User: How can an antibody grip a site where greasy methionines, prolines and aromatic rings lie among charged side chains and exposed backbone? The target is a protein annotated as "RNA signal recognition particle 4.5S RNA".

Target sequence: MAYVDGFVLPVPKKNLDAYKRMARKAGKVWMEHGALDFKECAGDDLNIPGMLSFPKAMKLKPGETVLFSWITYKSRAHRDKVNKKVMADPRLSEGPNAMPFDPKRMMYGGFKTLVDLNPTRTK

Starting antibody Fv: VH: EVQLVQSGAEVKKPGESLKISCKGSGYTFIFYRIGWVRQMPGKGLEWMGIIELFFSIIRYSPSFQGQVTISADKSITTAYLQWSSLKASDTAMYYCARMLGLYSDSRQYWGQGTLVTVSS VL: DIVMTQTPLSSPVTLGQPASISCRSSQSLVGKDDNNYLSWLQQRPGQPPRLLIYKASNRASGVPDRFSGSGAGTDFTLKISRVEAEDVGVYYCMQTVEGSRTFGGGTKVEIK

Model: It has to cover nonpolar surface while finding partners for any polar groups it buries. Every verdict on binding here comes from a prediction, and structures and outcomes alike are computed, not measured. H: and L: mark the antibody's heavy and light chains, each numbered sequentially, and target residues have no prefix.

User: What does H:Tyr103 to Phe do in CDR-H3?

Model: It is predicted to stabilize the complex and becomes the current lead. Tyrosine hydrogen-bonds to the Ala88 backbone and lies against Ala88, Pro90 and Ser93. Without the hydroxyl, the pose shifts and the ring meets Met99, Phe101 and Pro103, a greasy patch that plausibly suits it. H:Arg33 also gains a salt bridge to Glu94.

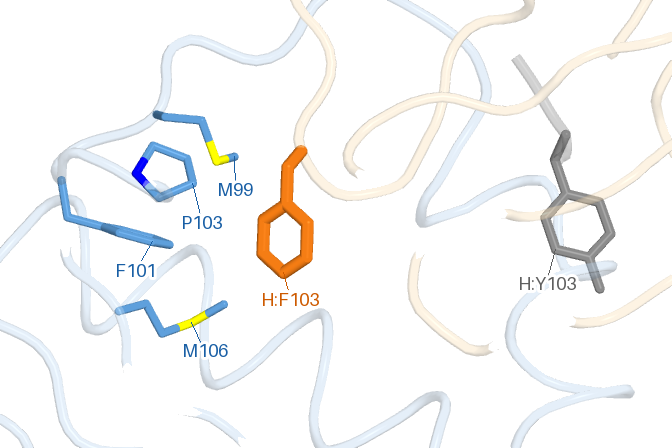
H:Tyr103 to Phe near Met99, Phe101, Pro103 and Met106, with the old binder overlaid on the new pose, the old side chain gray, the new orange and target residues blue. Only one of the repeated predictions is pictured each time, with dashes for its possible hydrogen bonds; the description keeps to bonds found in a majority of the models.

User: And H:Thr28 to Tyr, in CDR-H1?

Model: The modelled interface holds level, so threonine stays. The ring rests on Lys104, which threonine only grazes, but the added contact brings no evident benefit.

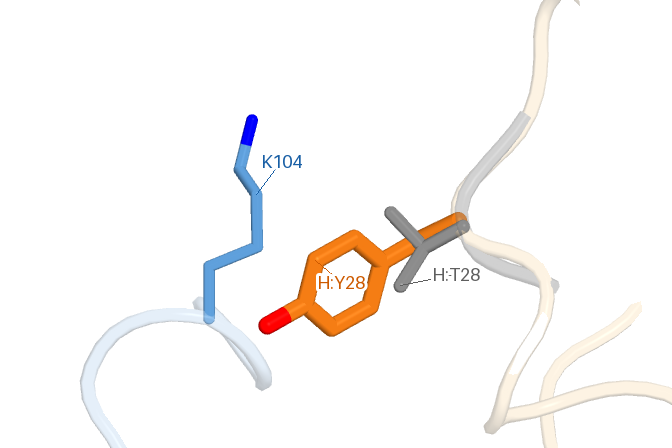
H:Thr28 to Tyr beside Lys104.

User: What about H:Phe54 to Trp, in CDR-H2?

Model: Predicted stability is about the same, and the swap is set aside. Either ring covers Met106 and Tyr108, though with tryptophan, contacts to Ala88 and Leu92 lapse elsewhere.

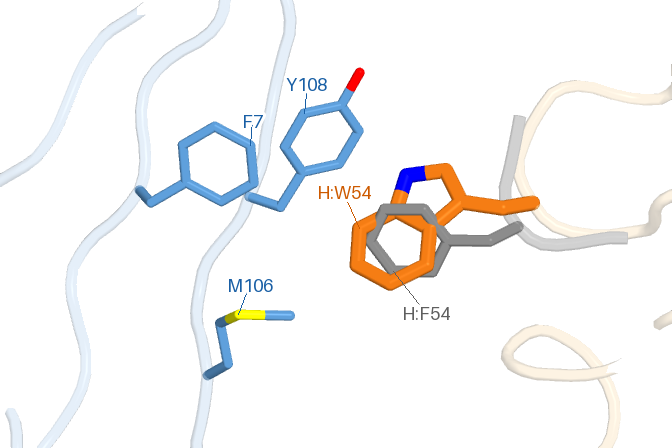
H:Phe54 to Trp with Phe7, Met106 and Tyr108.

User: How does H:Glu52 to Asp fare in the same loop?

Model: The modelled interface improves, making this the current lead. Both acids touch Met87, but now H:Arg33 does too, while H:Leu100 settles against Ser93 and Glu94. The shorter side chain may let its neighbours fit more closely, outweighing the loss of the H:Arg33 salt bridge and of H:Phe103's contact with Met99.

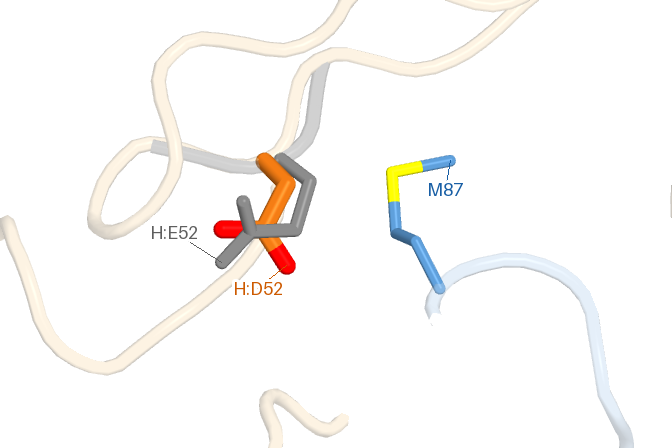
H:Glu52 to Asp beside Met87.

User: What happens with H:Leu100 to Asp, in CDR-H3?

Model: The prediction hardly moves, so leucine remains. Aspartate keeps Glu94 and trades Ser93 for Gly95, hydrogen-bonding to its backbone. The cost of placing an acid near Glu94 may cancel that gain.

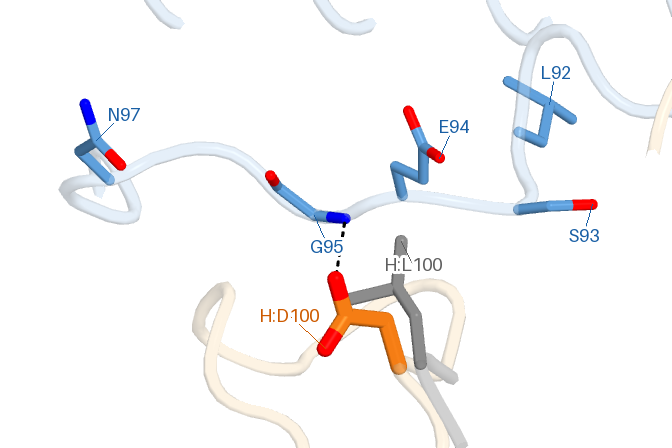
H:Leu100 to Asp among Ser93, Glu94 and Gly95.

User: And H:Phe54 to Val?

Model: This swap is predicted to destabilize the complex and is dropped. Valine reaches Tyr108 but not Met106, suggesting that it is too small to span the patch.

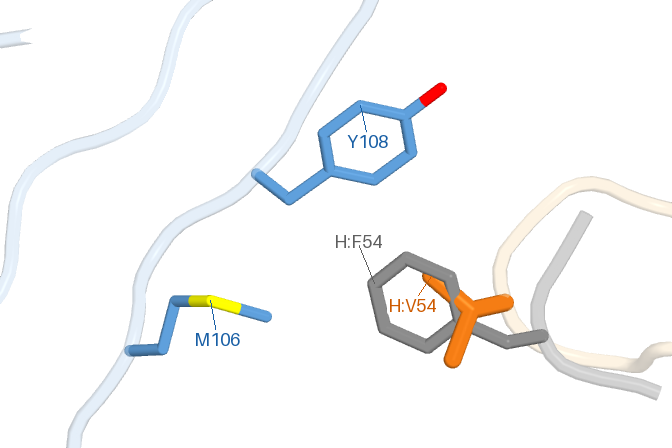
H:Phe54 to Val with Met106 and Tyr108.

User: What comes of H:Ser104 to Thr, in CDR-H3?

Model: The modelled interface deteriorates, so serine is kept. Serine merely brushes Met99, and threonine Asn97. Such faint contacts do not explain the result.

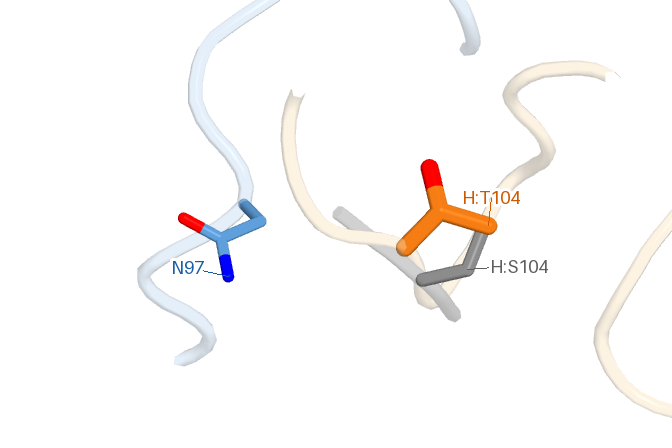
H:Ser104 to Thr near Asn97.

User: How about H:Arg33 to Ile, in CDR-H1?

Model: A large destabilization is predicted, and the current lead stands. Arginine lies against Met87 and hydrogen-bonds to its backbone. Isoleucine's side chain cannot donate that bond and finds no lasting contact with the target.

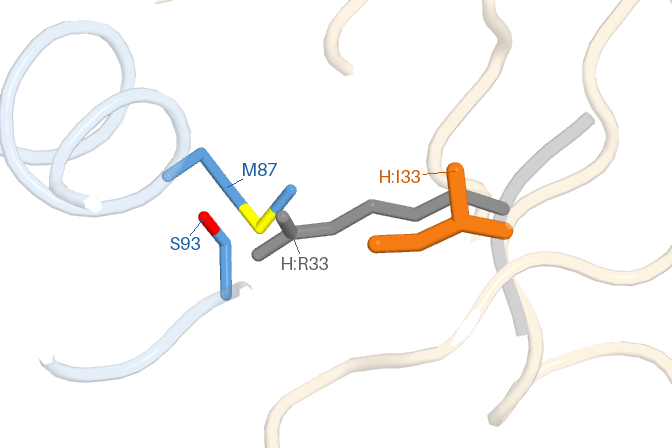
H:Arg33 to Ile with Met87 and Ser93.

User: And H:Arg33 to Met?

Model: The modelled interface deteriorates sharply, so the swap is rejected. No reliable pose emerges, leaving the new contacts unknown. Methionine is long and flexible, so the missing ingredient is probably arginine's polar tip, which bonds to Met87.

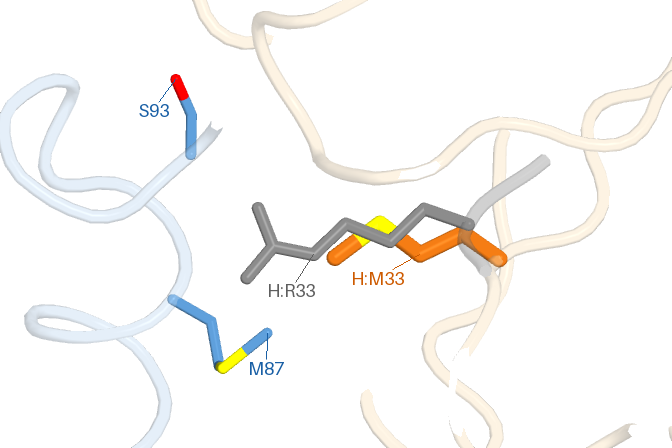
H:Arg33 to Met with Met87 and Ser93.

User: What does H:Arg33 to Glu give?

Model: It is predicted to destabilize the complex, though less severely, and arginine stays. Glutamate loses the hydrogen bond and only skims Met87, while H:Phe55, H:Leu102 and H:Phe103 gain contacts that may soften the loss. Since an acid fares better than the neutral replacements, charge alone cannot explain this position.

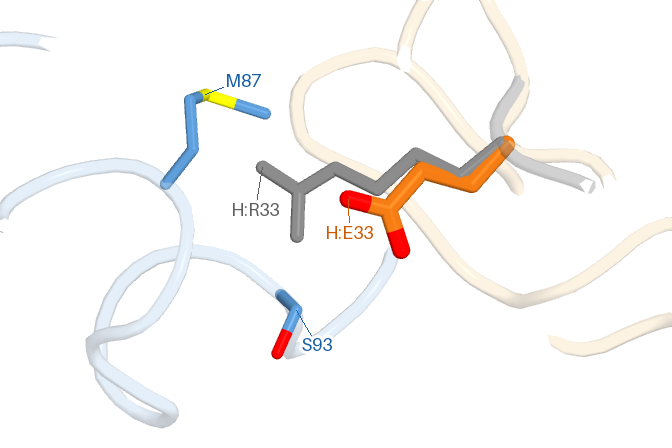
H:Arg33 to Glu with Met87 and Ser93.

User: What about H:Thr28 to Gly?

Model: In this round the modelled interface deteriorates, and glycine is not kept. Both residues make only glancing contact with Lys104, so contacts offer little explanation. Glycine might loosen the loop.

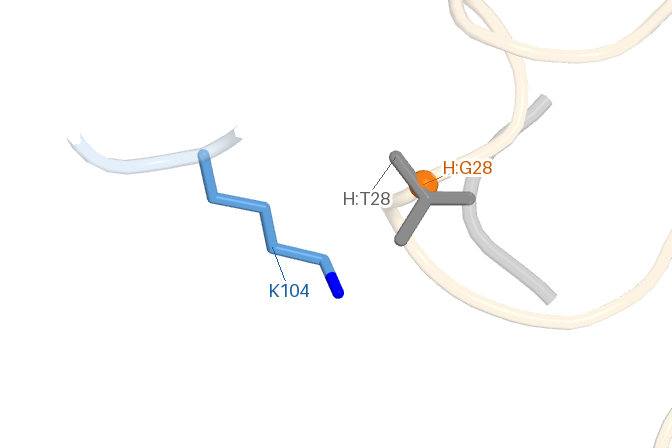
H:Thr28 to Gly beside Lys104.

User: And H:Phe54 to Arg?

Model: Arginine is predicted to destabilize the complex greatly, so phenylalanine remains. The Tyr108 contact survives, but Met106 is released, and H:Phe103 slips from Pro103 toward Met99. As with valine, coverage shrinks, and a charge on this nonpolar patch probably adds a penalty.

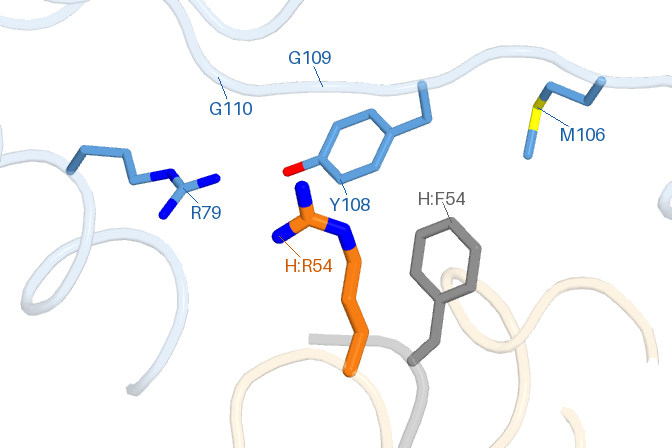
H:Phe54 to Arg with Arg79, Met106 and Tyr108.

User: How does H:Arg33 to Ser turn out?

Model: The modelled interface deteriorates badly, and the swap is discarded. The variant cannot be placed on the target with confidence. Serine can donate a hydrogen bond but is presumably too short to reach the Met87 backbone.

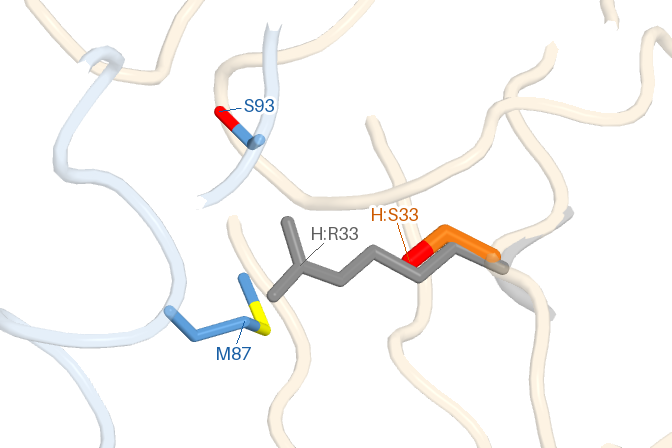
H:Arg33 to Ser with Met87 and Ser93, the variant overlaid on the earlier design's pose.

User: What about H:Phe31 to Leu, in CDR-H1?

Model: Predicted stability is essentially unchanged, and the current lead is retained. Leucine keeps Pro103 and gives up Lys104, suggesting that the latter contact matters little.

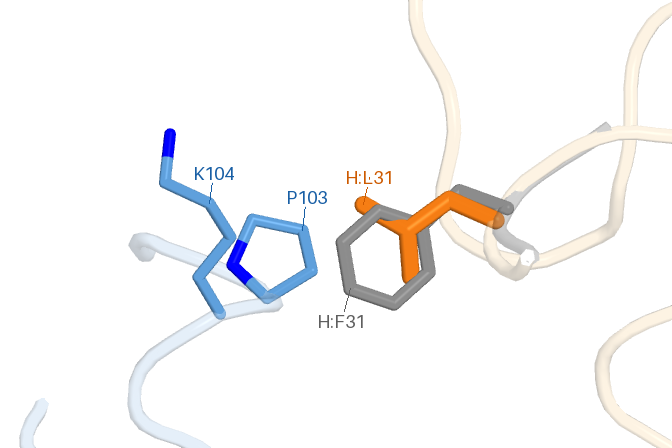
H:Phe31 to Leu with Pro103 and Lys104.

User: And H:Leu100 to Lys?

Model: This variant is predicted to stabilize the complex and takes over as the current lead. Lysine keeps Ser93 and exchanges Glu94 for Asn97. Elsewhere, H:Ser106 gains a hydrogen bond to the Gly95 backbone, and L:Thr96 gains one to Glu94. A long, positive side chain may suit this acid-bearing loop better than leucine or aspartate, although it forms no salt bridge itself and L:Lys55 now lies near the like-charged Lys25.

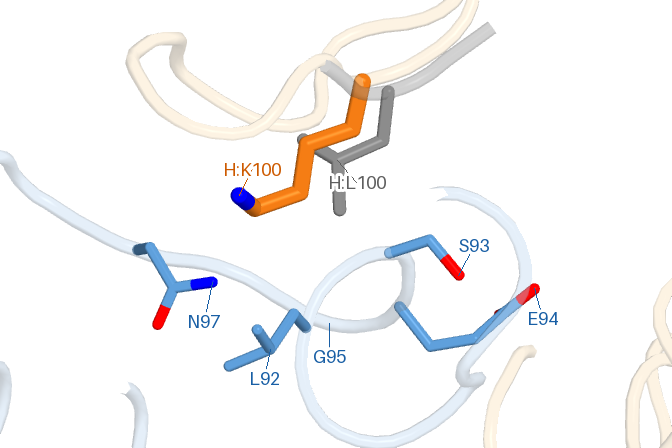
H:Leu100 to Lys among Ser93, Glu94, Gly95 and Asn97.

User: What does L:Gly99 to Ala do in CDR-L3?

Model: It leaves the modelled interface about even and is not carried forward. The added methyl firms up a marginal contact with Ala88, while H:Thr28 loses its contact with Lys104.

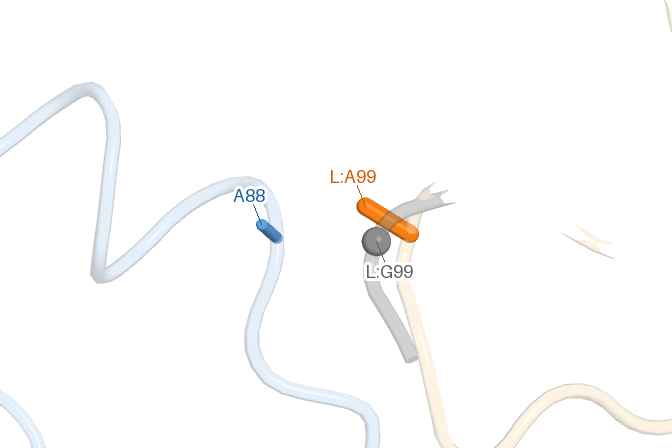
L:Gly99 to Ala beside Ala88.

User: And H:Asp52 to Ile?

Model: Isoleucine is predicted to destabilize the complex, so aspartate stays. The position still touches Met87, but H:Arg33 loses both its hydrogen bond and its packing there. That bond is present with either glutamate or aspartate, which suggests that an acid helps aim the arginine.

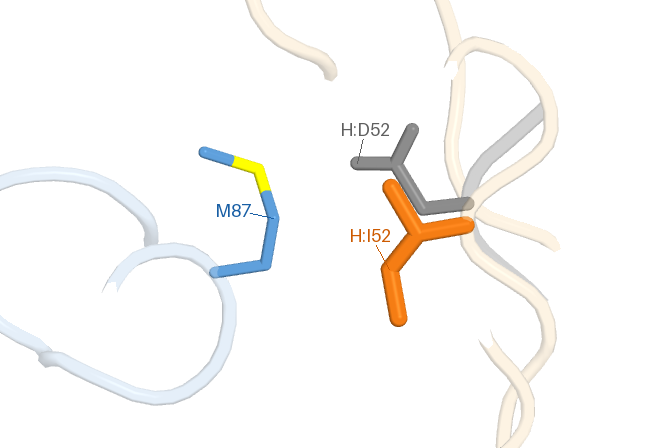
H:Asp52 to Ile beside Met87.

User: Which design ranks highest overall?

Model: The one combining H:Tyr103 to Phe, H:Glu52 to Asp and H:Leu100 to Lys. Its interface is modelled with confidence and improves greatly on the start.

Its sequence: VH: EVQLVQSGAEVKKPGESLKISCKGSGYTFIFYRIGWVRQMPGKGLEWMGIIDLFFSIIRYSPSFQGQVTISADKSITTAYLQWSSLKASDTAMYYCARMKGLFSDSRQYWGQGTLVTVSS VL: DIVMTQTPLSSPVTLGQPASISCRSSQSLVGKDDNNYLSWLQQRPGQPPRLLIYKASNRASGVPDRFSGSGAGTDFTLKISRVEAEDVGVYYCMQTVEGSRTFGGGTKVEIK

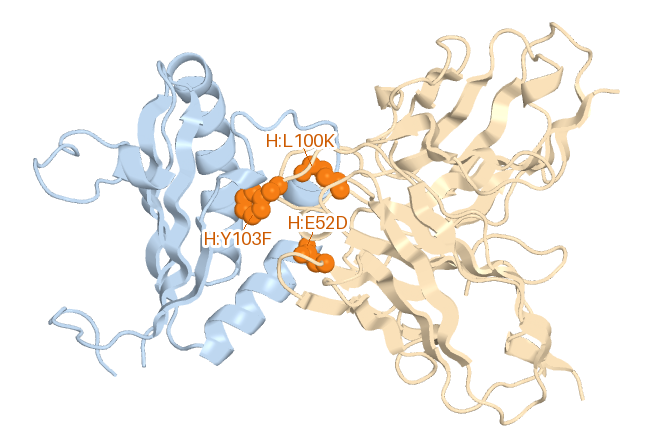
The whole final complex, with the target pale blue, the binder pale orange and side chains that differ from the start as orange spheres.

User: What does this target want from a binder?

Model: The predictions favor H:Arg33 bonded to the backbone of Met87 in a target helix, with the short acid H:Asp52 alongside. They favor nonpolar rings on the greasy patches: H:Phe54, or equally tryptophan, across Met106 and Tyr108, and H:Phe103 against Phe101, Pro103 and Met106. Along Ser93 to Asn97 they prefer the long, basic H:Lys100, accompanied by hydrogen bonds from H:Ser106 and L:Thr96 and a salt bridge from L:Arg101 to Glu94, though no swap tests those three.

Leucine is tolerated in place of H:Phe31, and extra bulk at H:Thr28 or L:Gly99 brings no predicted gain. The predictions disfavor replacing H:Arg33, a small or positively charged residue for H:Phe54, isoleucine for H:Asp52, glycine for H:Thr28 and threonine for H:Ser104.